User: What is the target, and where does the binder sit?

Reply: It is a nuclear transport factor 2 family protein from Micromonospora. A helical minibinder of 87 residues lies across its strands, neighbouring loops and C-terminal helices. All structures and binding outcomes here are computed predictions, not measurements.

User: Here is the target: MTDVSDSGRRQHQDHDRVVESLRAVYLAKEGAVDLMADLFAVDGVYETMFTLPGLPTRFEGREVIRAHLRTRLGGAAAVLDTRTATLTTYPGADPEILVVSVELAGFSTGTDSDFRFTSSLGVLRIRHGEIVSYRDYPNAIGGSAAAGSVDKLGNLLIGIAQRGGS

And the starting binder: MKSIFVQALKLQLEQAKELIEIVDEFIKNLPEEERKKLKKIVADVIESNIYPLVKIALRYYKDNDELRERVRELKEEARKIIEEFLS

Predicted structure:
Amino acid sequence: MTDVSDSGRRQHQDHDRVVESLRAVYLAKEGAVDLMADLFAVDGVYETMFTLPGLPTRFEGREVIRAHLRTRLGGAAAVLDTRTATLTTYPGADPEILVVSVELAGFSTGTDSDFRFTSSLGVLRIRHGEIVSYRDYPNAIGGSAAAGSVDKLGNLLIGIAQRGGS
Amino acid sequence: MKSIFVQALKLQLEQAKELIEIVDEFIKNLPEEERKKLKKIVADVIESNIYPLVKIALRYYKDNDELRERVRELKEEARKIIEEFLS
């Protein structure tokens, strides 16, 4: 048995709780937005990378994060019936840091077929059992492919360009 | 405006380079097997965000040789950084 400090033991337990809670978010049929937002510290930060030009990437504060997550309810996820969520974790040298890989599998009504893909990679800072920062590298375009909505992504980009340029 | 897909690809590539930098520092702490697994996952995520967007961009720019060449250059840059990262 490896002798570990009390703070190392608490950190490991905090990581496990956050990871299991995050898994529950992906499998939730209802209330996923609130389940996810409530994992963050009050002043926590969510960043979404691999975004598109002109879209916001950084959301500061639990309630700002909650509002952002609400805007995503009608997107690609609406046609994906997620049946399994597999979270793989990689602890860092900094004990507050955890890298989390999320693989989702299930059925897509958008393609009328099964799907399985890595949905995101996240770099999380966890402090006192709360997410204080979450840098999310979503497989957003791969997720659009699983949903059968890649052309919608192209049209969104065209729309962004038209609004910005007139 | 007409270069919007080039702009989107540049952004994806910038974020891919950042992710690689973060992971390269992070993996120094991991056993060899976990390093290989995480690197493969990272490469897969980067490719999934870039290559389908390249396909859309080339379709959109089918009549614009200049922008098609820009897209191909960005694709090749992505391929090189991923190849180097996995080596």
């Amino acid at each position: 048995m490896t002798d570990v400090s009390d703070s190392g033991r608490r950190q490991h337990q905090d990581h496990d709780r956050v990871v299991e809670s995050l898994r529950a978010v992906y499998l939730a049929k209802e209330g996923a937005v609130d389940l996810m937002a409530d994992l963050f510290a009050v002043d926590g930060v969510y960043e979404t990378m691999f975004t598109l030009p002109g879209l916001p990437t950084r959301f500061e504060g639990r309630e700002v994060i909650r509002a952002h997550l609400r805007t995503r309810l009608g997107g690609a996820a609406a046609v994906l019936d997620t049946r399994t969520a597999t979270l793989t974790t990689y602890p860092g040298a900094d004990p507050e840091i955890l890298v989390v890989s999320v693989e989702l599998a299930g059925f897509s009504t958008g393609t009328d077929s099964d799907f399985r893909f890595t949905s995101s990679l996240g770099v999380l800072r966890i402090r006192h059992g709360e997410i204080v920062s979450y840098r999310d590298y979503p497989n957003a375009i791969g997720g659009s492919a699983a949903a059968g909505s890649v052309d919608k992504l192209g049209n969104l980009l065209i729309g962004i360009a038209q609004r910005g340029g007139s | 405006m007409k270069s919007i897909f080039v702009q989107a690809l540049k952004l994806q590539l910038e974020q891919a380079k950042e992710l690689i930098e973060i992971v390269d520092e992070f993996i120094k702490n991991l056993p060899e097997e976990e390093r290989k697994k995480l690197k493969k996952i990272v490469a897969d995520v980067i490719e999934s965000n870039i290559y389908p967007l390249v396909k859309i961009a080339l379709r959109y720019y089918k009549d614009n040789d200049e922008l098609r060449e820009r897209v191909r250059e960005l694709k090749e840059e992505a391929r090189k950084i991923i190849e180097e990262f996995l080596s």

With all edits on the binder, does valine in place of Gln12 weaken or strengthen its grip?

Reply: It is predicted to weaken it. Gln12, in the first helix, hydrogen-bonds to the backbone of the target's Phe50 and Thr51. Valine still touches Phe50 but cannot make those bonds, and binder Leu11 loses some loop packing. The start remains the working design.

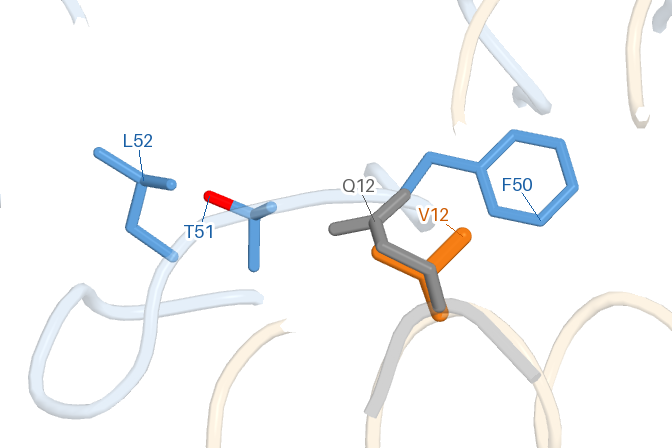
Valine replacing Gln12 near Phe50, Thr51 and Leu52, with old side chain gray, new orange and target residues blue. The close-ups each come from a single predicted structure, whose polar contacts are dashed; a bond that most other predictions lack is treated as absent in the text.

User: With arginine in place of Gln15, glutamate in place of Leu19 and threonine in place of Pro52, would it lose grip?

Reply: Yes, the modelled grip loosens greatly. Positions 15 and 19 both leave the target's Phe50, while Thr52 keeps proline's contact with target Ile141. Charges probably suit that aromatic ring poorly.

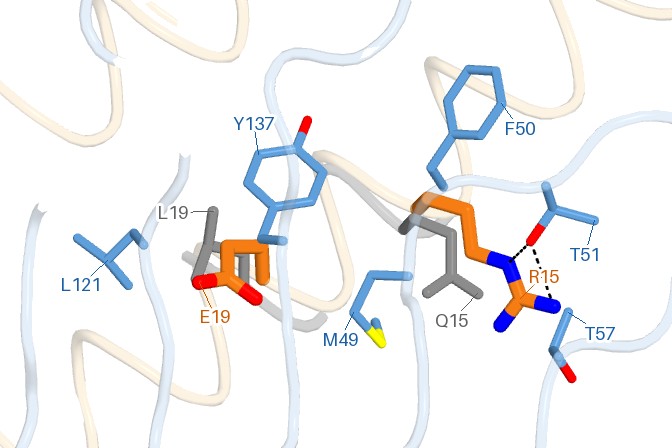
Arg15 and Glu19 near target Met49, Phe50 and Tyr137.

User: Would tyrosine in place of Phe26, glutamine in place of Leu30 and phenylalanine in place of Val45 make binding worse or better?

Reply: Far worse, by prediction, and the binder finds no reliable placement. Originally, Phe26 and Leu30 rest on the target's Tyr90, and Val45 on its Phe50 and Thr118. Crowding is possible, but there are no new contacts to judge from.

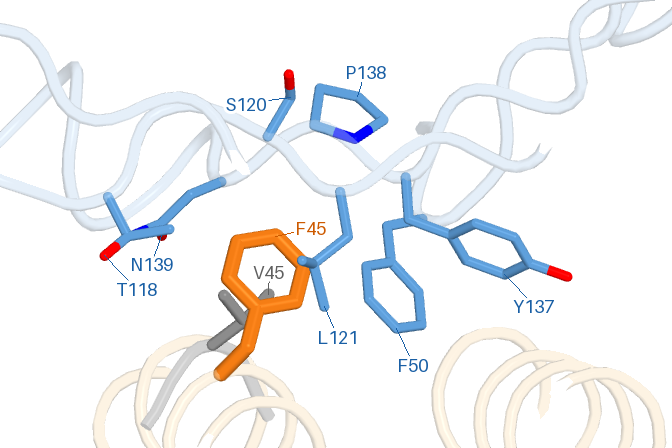
Phenylalanine replacing Val45 near target Phe50 and Thr118.

User: What does alanine in place of Ile4 do to the complex?

Reply: It is predicted to weaken it. Isoleucine spans the target's Pro53, Leu157 and Ala161, while alanine reaches only Ala161. This hydrophobic patch seems to need the longer side chain.

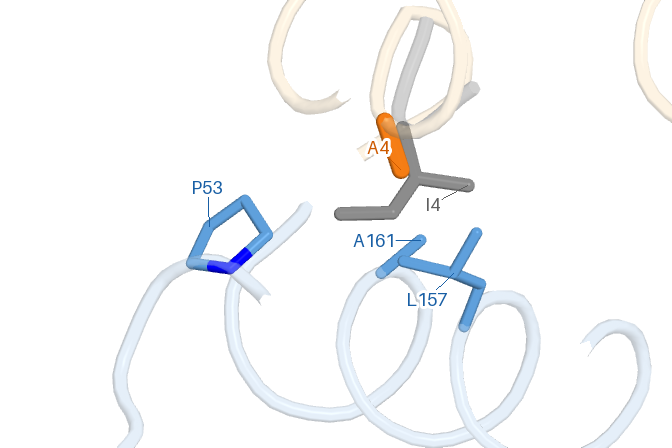
Alanine replacing Ile4 near target Pro53, Leu157 and Ala161.

User: Do glutamate in place of Leu11, valine in place of Ala16 and methionine in place of Leu19 make it stickier?

Reply: No, much less sticky in the model. Val16 keeps the target's Phe50 and Met19 adds its Leu121, but Glu11 gives up Thr51 and Leu52 there. A charge beside that largely nonpolar loop may be the cost.

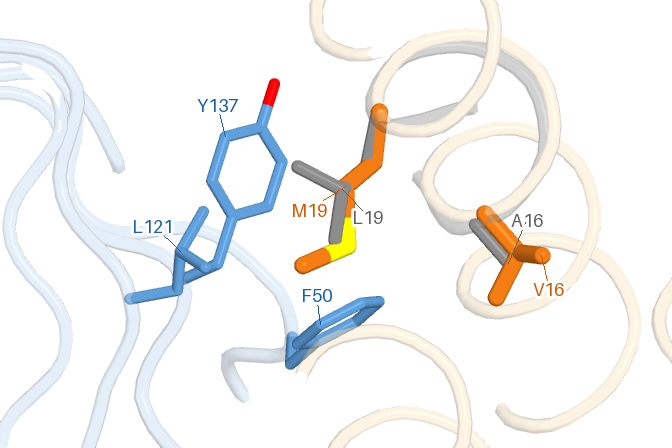
Met19 and Val16 near target Phe50, Leu121 and Tyr137.

User: Do threonine in place of Leu19, tryptophan in place of Phe26 and glutamate in place of Arg59 weaken or strengthen the grip?

Reply: The predicted grip is far weaker, with no dependable pose. Glutamate cannot replace Arg59's salt bridge to the target's Asp151, threonine offers less hydrophobic surface, and tryptophan may overfill Phe26's niche. Which matters most is unclear.

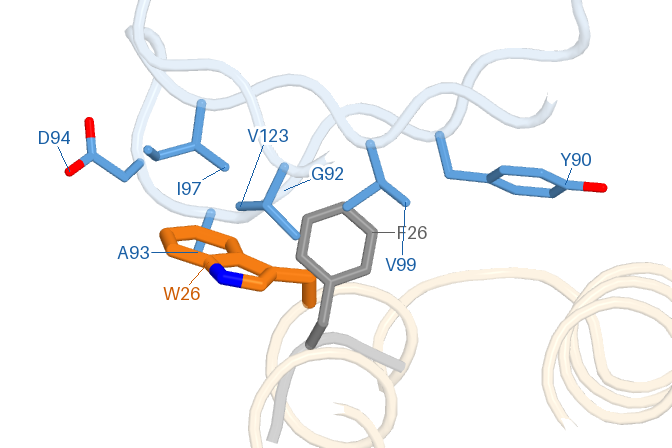
Tryptophan replacing Phe26 near target Tyr90, Ile97 and Val99.

User: With phenylalanine in place of both Met1 and Gln15, and tyrosine in place of Gln7, would it lose grip?

Reply: Yes, a large loss is predicted. Phe1 keeps the target's Ala161, Tyr7 settles on its Pro53 and Phe15 adds its Thr51. However, binder Gln12 and Ala16 lose a hydrogen bond and packing, respectively, with target Phe50, so the rings may displace their neighbours.

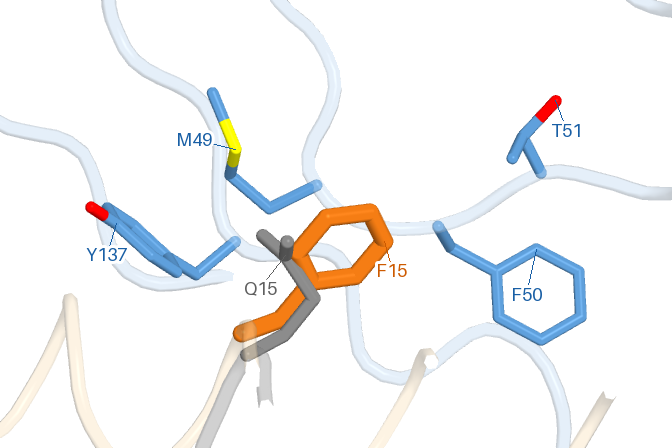
Phenylalanine replacing Gln15 near target Met49, Phe50 and Thr51.

User: Would alanine in place of Gln12, tyrosine in place of Phe26 and phenylalanine in place of Leu38 make binding worse or better?

Reply: Much worse, as computed. Ala12 loses the backbone hydrogen bonds, and Tyr26 trades the target's Tyr90 and Pro91 for Val123. Phe38 gains target Leu121, apparently too little to compensate.

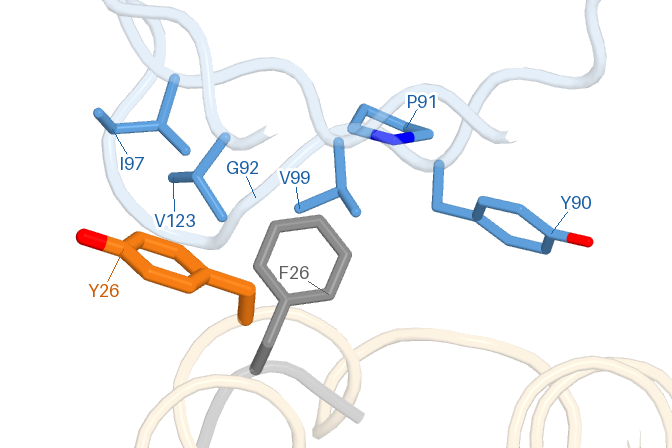
Tyrosine replacing Phe26 near target Tyr90, Pro91 and Val123.

User: What do valine in place of Gln7, tyrosine in place of Gln12 and phenylalanine in place of Ser48 do to the complex?

Reply: They weaken it greatly in the prediction. Tyr12 preserves the backbone bonds and Phe48 meets the target's Asn139, but Val7 has no lasting contact. Binder Ile4, Phe5 and Ala8 lose packing against the target helix bearing Leu157, suggesting a shifted fit.

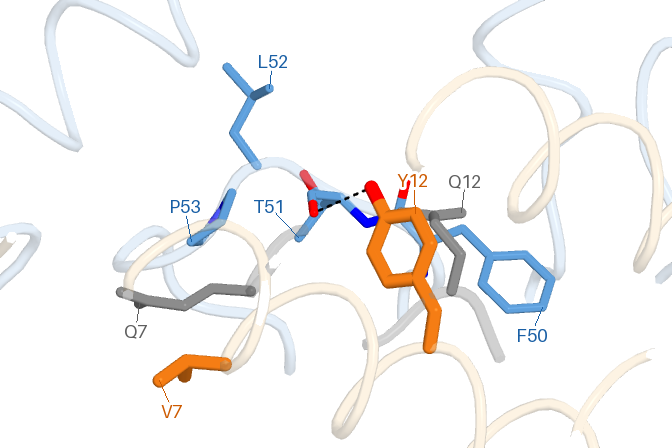
Tyr12 and Val7 near target Phe50, Thr51 and Pro53.

User: Does tyrosine in place of Leu53 make it stickier?

Reply: No, it is predicted to be far less sticky. This second-helix position keeps the target's Ile141 and gains its Leu157, while binder Ala8 loses Leu157 and Phe5 loses target Gly154. The larger ring may wedge the first helix away.

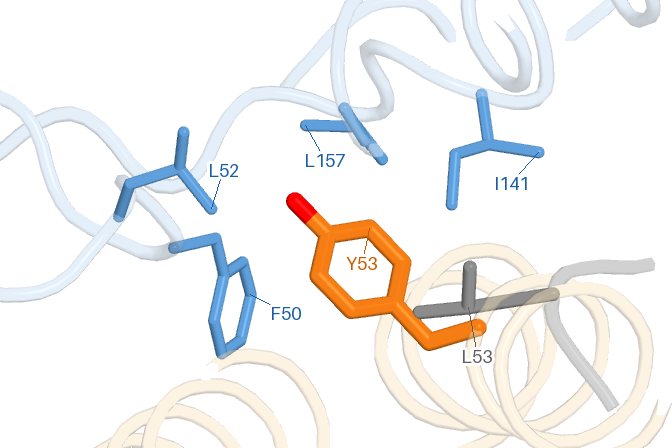
Tyrosine replacing Leu53 near target Ile141 and Leu157.

User: Do proline in place of Met1, histidine in place of Leu11 and glycine in place of Arg59 weaken or strengthen the grip?

Reply: They weaken the modelled grip sharply. Pro1 only grazes the target's Ala161, His11 abandons most of leucine's loop packing, and Gly59 removes the salt bridge. Any of these could contribute.

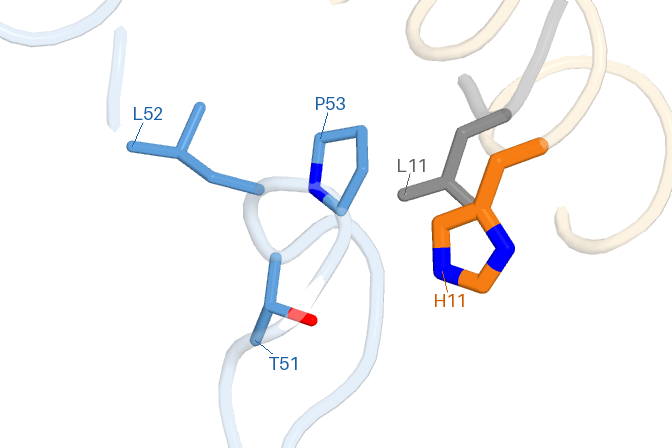
Histidine replacing Leu11 near target Thr51, Leu52 and Pro53.

User: With methionine in place of Gln12, asparagine in place of Gln15 and glutamine in place of Leu30, would it lose grip?

Reply: Yes, it is expected to loosen greatly. Asn15 gains a backbone hydrogen bond to the target's Phe50, but Met12 forfeits glutamine's bonds, and the polar Gln30 leaves target Tyr90. The start is still the working design.

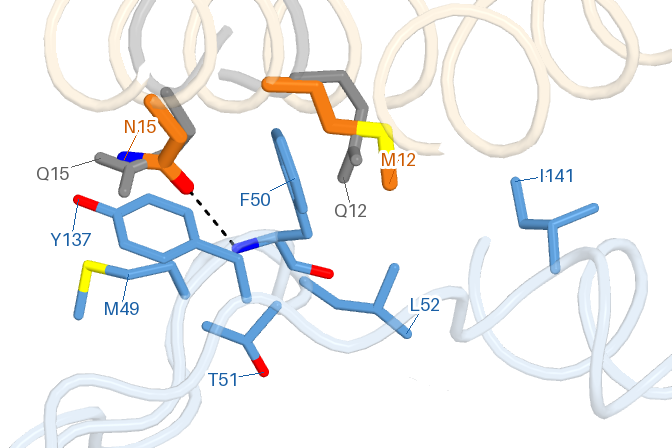
Asn15 and Met12 near target Met49, Phe50 and Thr51.

User: Would glutamate in place of both Gln7 and Lys37, and phenylalanine in place of Gln12, make binding worse or better?

Reply: Better, by prediction, so this variant becomes the working design. Phe12 swaps backbone hydrogen bonds for packing on the target's Phe50 and Thr51. Glu37 hydrogen-bonds to target Tyr90, which lysine only brushed, while Glu7 remains peripheral. The ring or the new bond could explain the gain, but neither is tested alone.

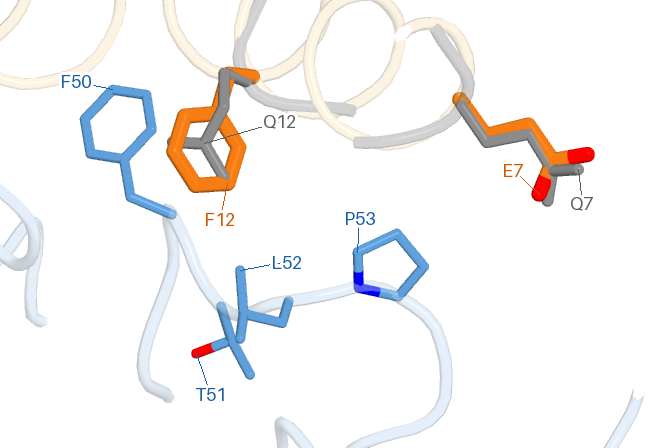
Phe12 and Glu7 near target Phe50, Thr51 and Pro53.

User: What does isoleucine in place of Pro52 do to that complex?

Reply: It is predicted to strengthen it, and the edit joins the working design. Both residues touch the target's Ile141, and binder Val45 gains target Asn139. The contacts explain little, though removing proline may relax the second helix.

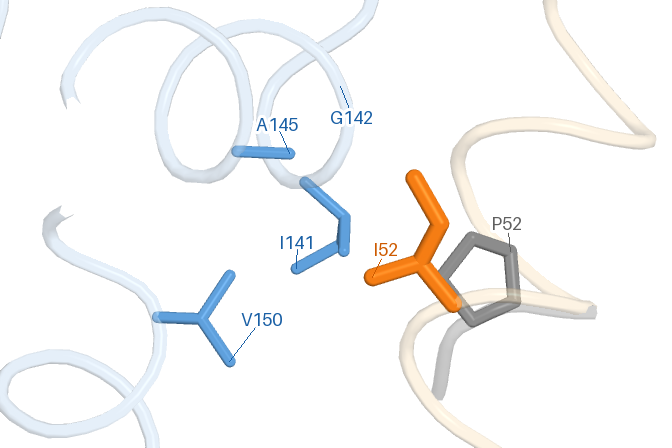
Isoleucine replacing Pro52 near target Ile141 and Val150.

User: Do methionine in place of Phe5, tyrosine in place of Phe12 and phenylalanine in place of Leu38 make it stickier?

Reply: No, far less sticky in the model. Met5 loses the target's Gly154. Tyr12 bonds to the Phe50 backbone but gives up Thr51 and Ile141, which Phe12 has come to reach. Phe38 adds target Ser101 and Leu121, seemingly without offsetting the first helix's losses.

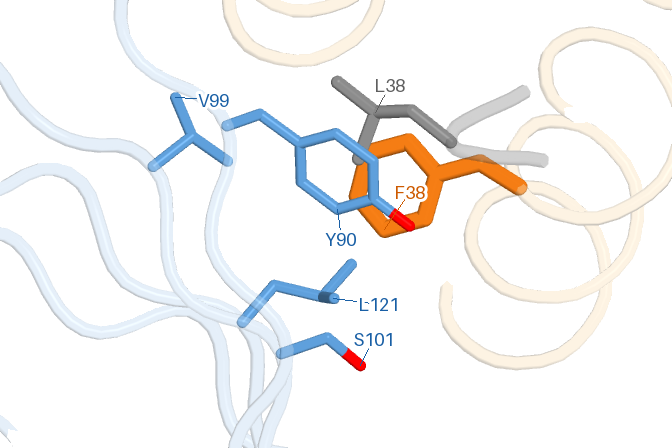
Phenylalanine replacing Leu38 near target Tyr90, Val99, Ser101 and Leu121.

User: Do tyrosine in place of Phe26, methionine in place of Leu30 and threonine in place of Ser48 weaken or strengthen the grip?

Reply: They are predicted to weaken it greatly. Met30 keeps the target's Tyr90 and Thr48 meets its Asn139, but Tyr26 again leaves Tyr90 and Pro91. The added hydroxyl may not fit this niche.

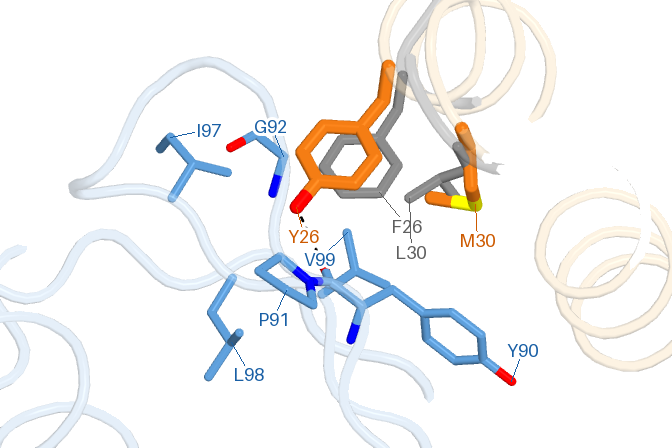
Tyr26 and Met30 near target Tyr90, Pro91 and Val99.

User: With lysine in place of Ile41, and glycine in place of both Ser48 and Ile52, would it lose grip?

Reply: No, the predicted grip tightens, and these edits are kept. Lys41 retains the target's Ser101 and reaches its Thr88, and binder Asp44 gains target Thr118. Both glycines make only slight contact around target Ile141. Their small size may let the helix settle, though no edit can be credited separately.

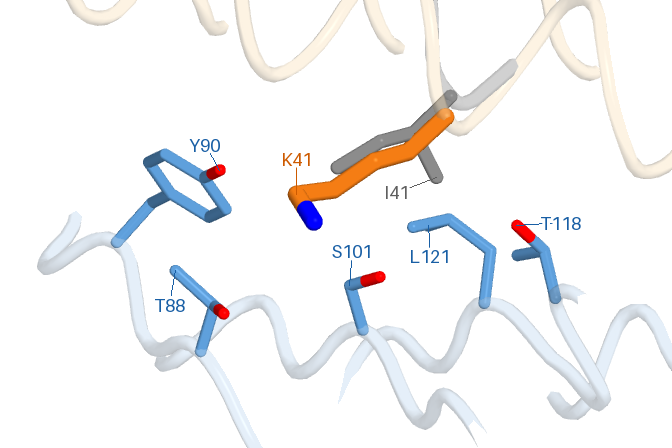
Lysine replacing Ile41 near target Thr88, Ser101 and Thr118.

User: Which design is best overall?

Reply: That last variant, predicted to bind far better than the start, with a confidently modelled interface. It carries Glu7, Phe12, Glu37, Lys41, Gly48 and Gly52: MKSIFVEALKLFLEQAKELIEIVDEFIKNLPEEERKELKKKVADVIEGNIYGLVKIALRYYKDNDELRERVRELKEEARKIIEEFLS

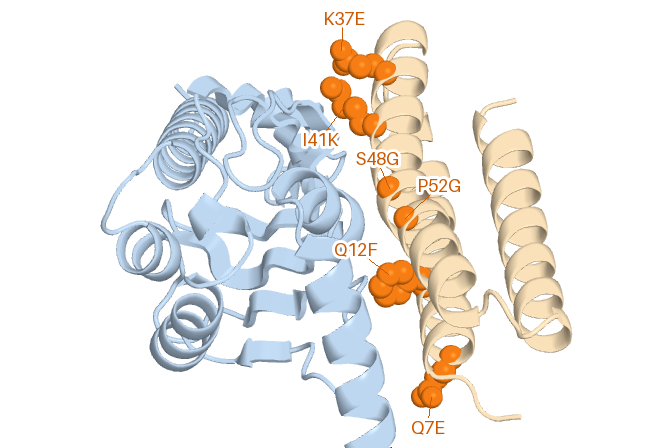
The final complex, target pale blue and binder pale orange, with side chains that differ from the start as orange spheres.

User: What does this target want from a binder?

Reply: The predictions favor hydrophobic Ile4 and Phe5 against the target's Leu157 helix, and Phe12, Gln15 and Ala16 around its Phe50, with Leu11 and Leu19 nearby. On the target's Tyr90, they favor Phe26, Leu30 and Leu38, with Glu37 supplying a hydrogen bond.

Polar anchors complete the modelled interface: binder Glu18 pairs with target Arg135, Arg59 with target Asp151, and Asn49 with the target backbone from Pro138 to Ile141. Position 41 accommodates lysine, and 48 and 52 accommodate glycine.

Single edits argue against alanine at 4, valine at 12, proline at 52 and tyrosine at 53. Combined edits suggest, less certainly, avoiding charges at 11, 15 and 19, larger rings at 26 and 38, and the loss of Arg59. Extra contact at one position often accompanies a poorer predicted fit when neighbouring residues lose theirs.